# Designing a minibinder against a grass SKP1-like protein

The target is an SKP1-like protein from the PACMAD clade of grasses, and the sequence shown may cover just one domain of it.

Target sequence: MAAADSCDGISTSGGGWEKTVTLVSSDDARFEVREAAASLSQTVRRMIRAGGDGGIPLPKVDARTLSTVLEYCNKHAAVPAPAPESSSAEAAAVDLEWFDKELMHVDLATLCSLIRAADYLEVAGLLDLTCKTVADMIKSKTAEEIRQMFGIQNDFTPEEEEQLSRENAGVFE

The site lies in the target's C-terminal half, across several helices and their connecting loops. A 72-residue minibinder faces it with helices 1 and 3.

Starting binder: GSSSSLSRKEEIRLAAKYLRLLPEAAEEGDDEKTDEFSERLMNIIDNSENLSPDQKEMFFIMIFVIVRSYSR

The two are predicted to dock like this:
């Protein structure tokens, strides 16, 4: 994926004992992922348990979408370290919420791709997150903004647009 | 024969209307309205001759999303 000049060395230096799996996107990009992170996908988890630990094909997810799914999975994978203080658990929860919020700063087409991927891969947390993000976007939009979100060509006259806006006034407040 | 010959602009207007109404019905827990608005919207989208398959898919995803995210 990345050039071989720096990222490969970095990704192997910190995890000599961590088990990884290789995932292969629909466009043949290869991703080496910690097994704990990959196992947030129930689809991938089942393939790992069936003896697939290298070159697990994911024919329904392209590299761009898979990269984003794996960002989510890497961040959300549990680190087995029991915290004796509840205040550090609260700080971790806030950090995770901020991460999710930033991850969702993408366009609608990307969100739809993530929804399809999260459904196929059975990453329940990501599916819930992306669906809520899209729902909130729709609730906050005017009719014209909804048309723009779907890429529908606007050939309404100015008078038709004004009438449509009046019919939908206050809709997404 | 109310919906058999909708123009593209009428389809967009009706779809926008139900997309506006659906989240409110789902959030209020009004299952009867949620089902009605979902069904009407899905029928408009499914029968449209003016939307590409990609656009139809995006609309179906929107309906799924709204019902999932606001319903209990």
């Amino acid at each position: 994926m990345a050039a071989a000049d720096s990222c490969d060395g970095i990704s192997t230096s910190g995890g000599g004992w961590e088990k990884t799996v290789t995932l292969v996107s629909s466009d043949d990009a290869r991703f080496e992922v910690r097994e704990a992170a990959a196992s947030l996908s129930q689809t991938v988890r089942r393939m790992i348990r069936a003896g697939g630990d290298g070159g697990i094909p994911l024919p329904k997810v392209d590299a761009r979408t898979l990269s984003t799914v794996l960002e989510y999975c890497n961040k959300h994978a549990a680190v087995p370290a029991p915290a004796p203080e509840s205040s550090s658990a609260e700080a971790a929860a806030v950090d995770l919420e901020w991460f999710d919020k930033e991850l969702m700063h993408v366009d609608l087409a990307t969100l739809c791709s993530l929804i399809r991927a999260a459904d196929y891969l059975e990453v329940a947390g990501l599916l819930d997150l992306t669906c809520k993000t899209v729902a909130d976007m729709i609730k906050s939009k005017t009719a014209e903004e909804i048309r723009q979100m779907f890429g529908i060509q606007n050939d309404f006259t100015p008078e038709e647009e004004e009438q449509l806006s009046r019919e939908n006034a206050g809709v997404f407040e | 024969g109310s919906s058999s010959s909708l123009s593209r602009k009428e389809e967009i207007r009706l779809a926008a209307k139900y997309l506006r109404l659906l989240p409110e019905a789902a959030e209020e827990g009004d299952d009867e309205k949620t089902d009605e608005f979902s069904e009407r919207l899905m029928n408009i989208i499914d029968n449209s001759e003016n939307l590409s398959p990609d656009q139809k898919e995006m609309f179906f995803i929107m309906i799924f999303v709204i019902v999932r995210s606001y319903s209990r």

All structures here are computed, and changes in binding reflect how a predictive model rates each interface, not any measurement. Each mutant is made from, and compared with, the best design so far, called the template.

## Charged positions on helices 2 and 3

Problem: What does E57L, in the binder's helix 3, do to the complex?

Solution: It is predicted to destabilize it. Glu57 lies against target Arg116 and forms a salt bridge with it, which leucine cannot do. The lost charge pair is a likely cause, although the mutant cannot be placed reliably on the target. Glu57 stays.

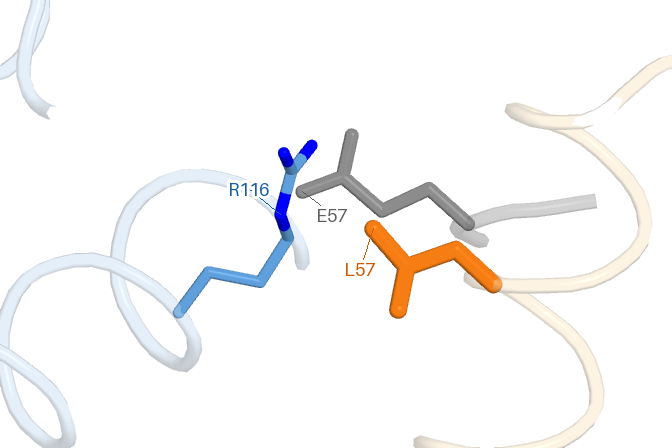
E57L beside target Arg116, with the old side chain in gray, the new one in orange and target residues in blue. Each close-up shows one of several predicted models, with close polar atoms joined by dashes; the text counts only contacts that most of the models share.

Problem: How does R40M, in helix 2, affect binding?

Solution: The substitution is predicted to be neutral. Neither arginine nor methionine makes lasting contact with the target here, which probably explains why the charge matters so little. The template is unchanged.

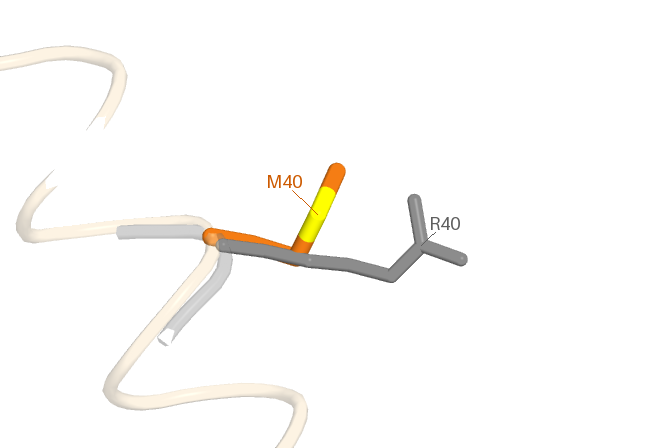
R40M, with the old binder overlaid on the new pose and no target residue near enough to draw.

Problem: What follows from R68G, near the end of helix 3?

Solution: Predicted affinity is lower. Arg68 rests on target Leu127 and Cys131 and pairs with Asp128. Glycine has no side chain for either job and tends to loosen helices. Any of these losses could contribute, but the mutant's pose is uncertain. Arginine is retained.

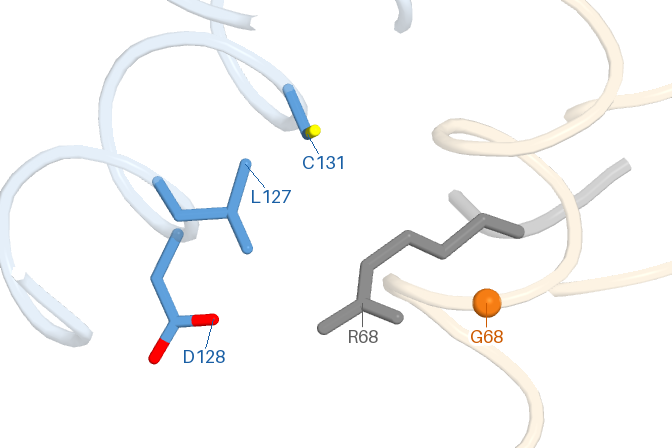
R68G with target Leu127, Asp128 and Cys131.

## Along the target's Leu127 to Lys139 stretch

Problem: How does P23L, in helix 1, fare?

Solution: This mutant is predicted to bind more tightly. Pro23 has no consistent partner on the target, whereas leucine reaches target Ile138 and Lys139. The added nonpolar contact probably helps, and replacing proline may also steady the helix. Leu23 enters the template.

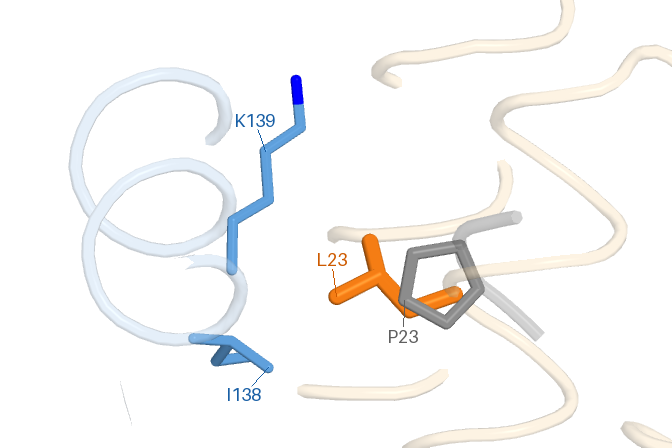
P23L with target Ile138 and Lys139.

Problem: What is the effect of F64V, in helix 3?

Solution: It is predicted to be strongly deleterious. The Phe64 ring covers a hydrophobic patch made of target Ile115, Leu127 and Cys131. Valine is also nonpolar but probably too short to span it, though no dependable pose emerges to confirm this. Phe64 remains.

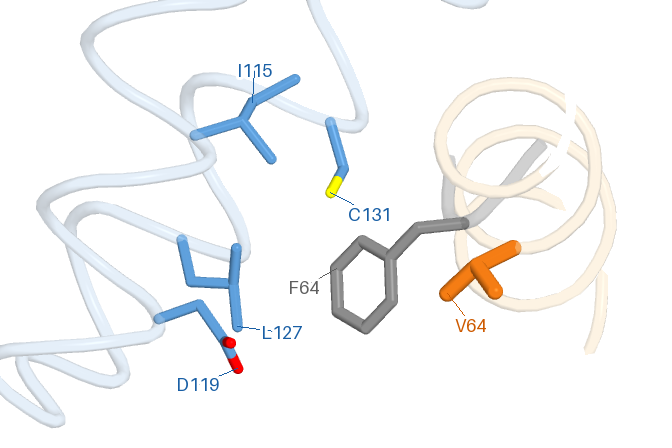
F64V with target Ile115, Asp119, Leu127 and Cys131.

Problem: What happens with S69T, further along helix 3?

Solution: The substitution is predicted to stabilize the complex. Ser69 hydrogen bonds to the backbone of target Cys131, while threonine instead sits against Ala135. The nonpolar contact offered by its extra methyl group seems to outweigh the lost bond. Thr69 is carried forward.

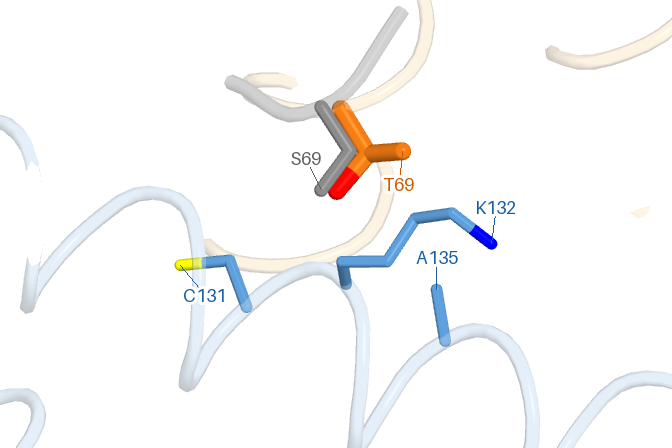
S69T with target Cys131, Lys132 and Ala135.

## Helix 1 and the ends of helix 3

Problem: How do R13L and E27W in helix 1 combine with Q55W in helix 3?

Solution: The mutant is predicted to bind more weakly. Arg13 touches target Phe156 and Leu164, but leucine keeps only Leu164. Trp27 gives up the salt bridge from Glu27 to target Lys139 and finds no replacement. Trp55 reaches target Arg147 and Ile152, where Gln55 only grazes the surface.

The binder also shifts, and among other changes its Glu57 no longer lies against target Arg116. No single substitution can be blamed, and none is kept.

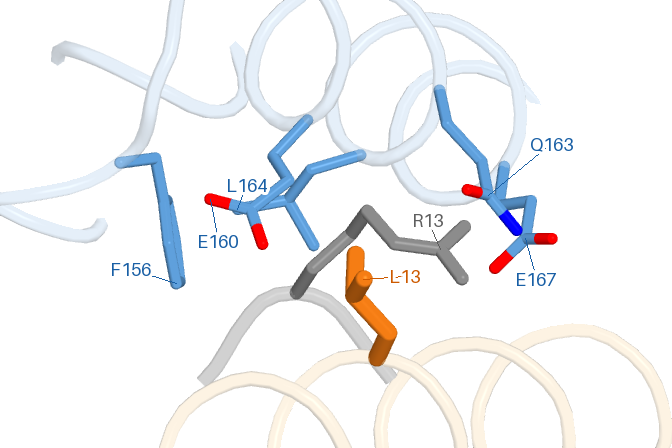
R13L with target Phe156, Glu160, Gln163, Leu164 and Glu167.

Problem: What comes of R13E and K17L in helix 1, together with R68L in helix 3?

Solution: The combination is predicted to be deleterious. Glu13 forms a salt bridge with target Arg147 but abandons Phe156 and Leu164. Leu17 loses the contact Lys17 makes with target Phe172. Leu68 touches target Cys131 in place of Leu127 and cannot pair with Asp128.

That missing salt bridge would also fit the R68G result, but the substitutions here cannot be separated. The template stands.

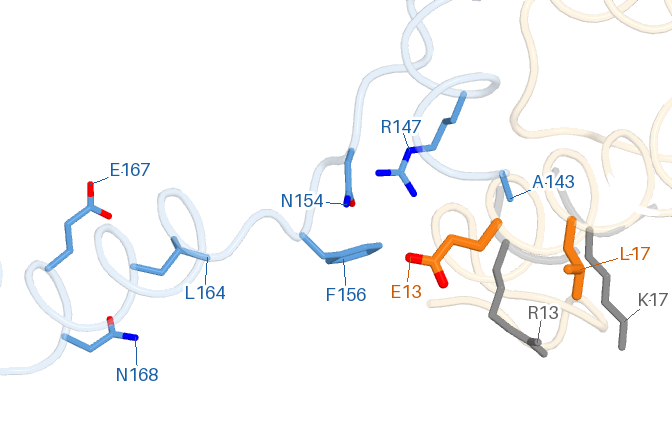
R13E and K17L with nearby target residues, including Arg147, Phe156 and Leu164.

Problem: How does the complex respond to Y70Q, at the end of helix 3?

Solution: Predicted affinity is much lower. Tyr70 only brushes target Ala135 and Lys139, and glutamine holds no stable contact. So small a loss does not explain so large a drop. Tyr70 stays.

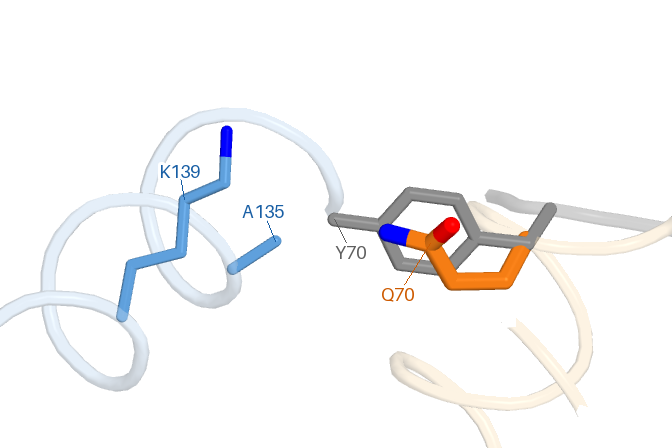
Y70Q with target Ala135 and Lys139.

Problem: What does R20K, in helix 1, change?

Solution: It is predicted to be beneficial. Arg20 hydrogen bonds to the backbone of target Ile138 and Lys139 and touches Ile146. Lysine preserves all this, adds a bond to the Lys141 backbone, and nestles against Ile138 and Ala143. Its compact charged tip may fit better among the carbonyls where this target helix ends.

Elsewhere, binder Met62 gains contact with target Leu108, and binder Ile66 with target Ile138. Lys20 joins the template.

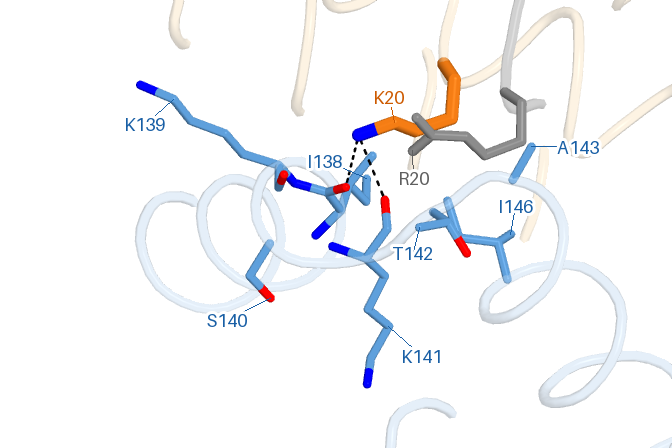
R20K with target residues Ile138 through Ala143, and Ile146.

## Around the target's Phe150 and Ile152

Problem: What is the result of F59L, in helix 3?

Solution: Predicted affinity is higher. Both side chains lie against target Phe150, so an aromatic ring appears unnecessary. The contacts do not account for the gain, since binder Leu19 and Met62 actually lose touch with target Ile138 and Leu108, respectively. Leu59 is adopted.

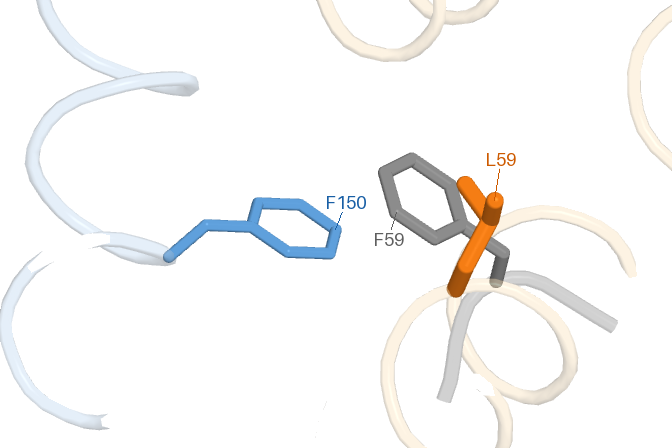
F59L with target Phe150.

Problem: What do R8E, D31H and V65T, in helices 1, 2 and 3 respectively, do together?

Solution: They are predicted to stabilize the complex. Glu8 gives up the salt bridge from Arg8 to target Asp155 and just skims Ile152. Position 31 stays clear of the target. Thr65, shaped much like valine, keeps target Cys131 and Val134 but loses Ala135.

Meanwhile, binder Ile12 gains contact with target Ile152, and binder Met62 with target Met149. This packing may offset the losses, along with the approach of binder Glu10 to the like-charged target Glu167. All three substitutions are kept, with no way to credit any one.

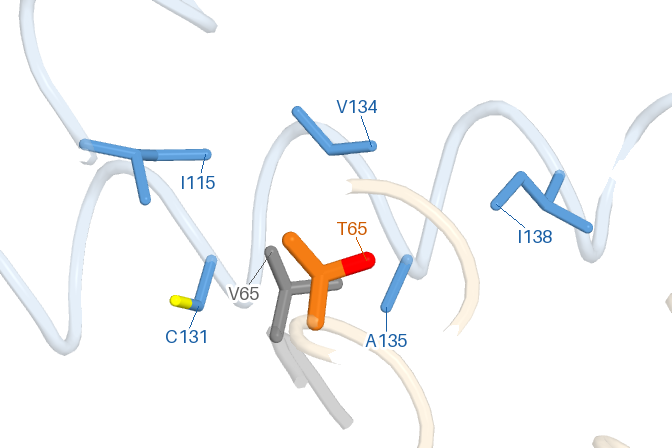
V65T with target Ile115, Cys131, Val134, Ala135 and Ile138.

Problem: How does S4Y, in the binder's N-terminal loop, compare with the template?

Solution: Predicted affinity is essentially unchanged. Ser4 hardly reaches target Ile152, while tyrosine settles against it. Binder Leu6 also gains contact with target Leu164. Added contact from a presumably flexible tail may count for little, and Ser4 is retained.

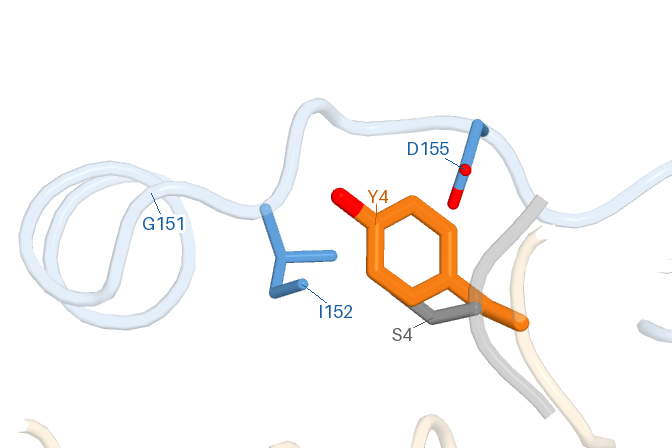
S4Y with target Gly151, Ile152 and Asp155.

## The middle of helix 3 and the start of helix 1

Problem: What does I61T, midway along helix 3, do to binding?

Solution: The mutant is predicted to bind far more weakly. Ile61 rests on target Cys112, and threonine touches Ile115 and Arg116 as well. A wider set of neighbors need not mean a better fit, since a hydroxyl probably suits this largely nonpolar spot poorly.

Binder Met62, Arg68 and Tyr70 also lose their links to target Met149, Cys131 and Asp136, respectively. Ile61 stays.

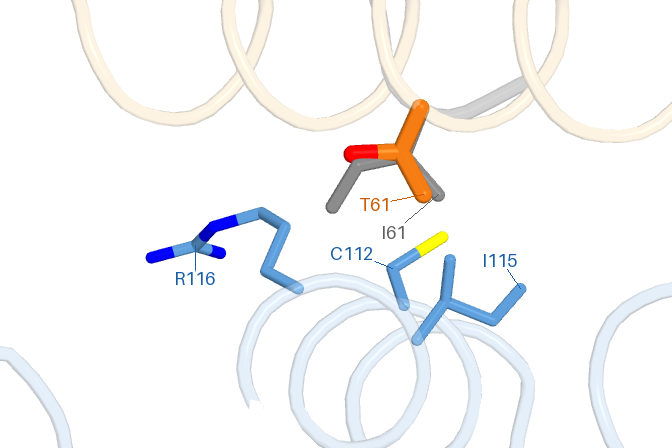
I61T with target Cys112, Ile115 and Arg116.

Problem: How does K9L in helix 1 fare alongside M58L and T65Y in helix 3?

Solution: The set is predicted to destabilize the complex severely. In the template, Lys9 bonds to the backbone of target Asp155, lies along Phe156 and pairs with Glu160. Met58 touches target Leu108 and Phe150, and Thr65 touches Cys131 and Val134.

Leucine cannot make lysine's polar bonds, and tyrosine may be too bulky for position 65. With no trustworthy pose and several changes at once, these remain guesses. None is carried forward.

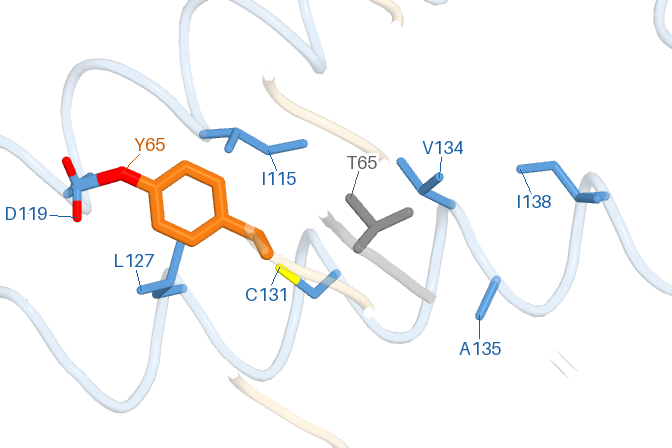
T65Y with surrounding target residues, including Cys131, Val134 and Ala135.

## The resulting interface

The best design carries R8E, R20K, P23L, D31H, F59L, V65T and S69T. It is predicted to bind much more tightly than the starting binder, and its interface is modelled with confidence.

Final binder: GSSSSLSEKEEIRLAAKYLKLLLEAAEEGDHEKTDEFSERLMNIIDNSENLSPDQKEMLFIMIFTIVRTYSR

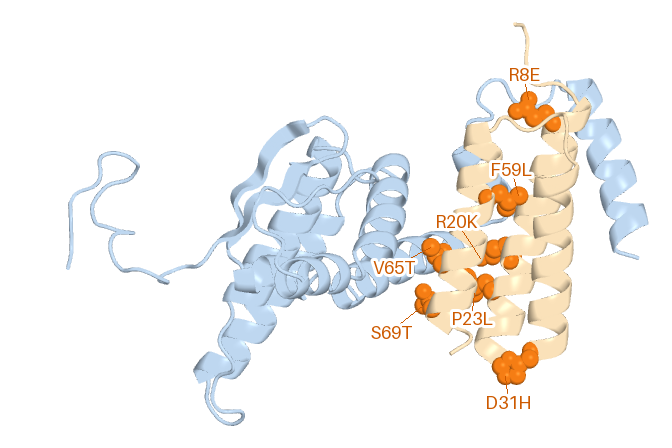
The whole final complex, with the target in pale blue, the binder in pale orange and side chains that differ from the start as orange spheres.

The predictions favor a hydrophobic face on binder helix 3, with Ile61 on target Cys112 and the large ring of Phe64 on Ile115 and Cys131. Binder Met58, Leu59 and Met62 gather around target Phe150, though the methionines are never tested alone. Small, branched side chains suit positions 65 and 69, and tyrosine is preferred to glutamine at 70.

Charged residues border this face, with binder Glu57 pairing with target Arg116 and binder Arg68 with target Asp128. On helix 1, the predictions favor leucine at 23 beside target Ile138, and lysine at 20 to bond with the nearby backbone. Binder Lys9 and Glu27 pair with target Glu160 and Lys139, but their individual worth is unresolved.

The predictions argue against shrinking Phe64, making position 61 polar, or removing the charges at 57 and 68. They show little to gain from the changes tried at the outlying positions 4 and 40.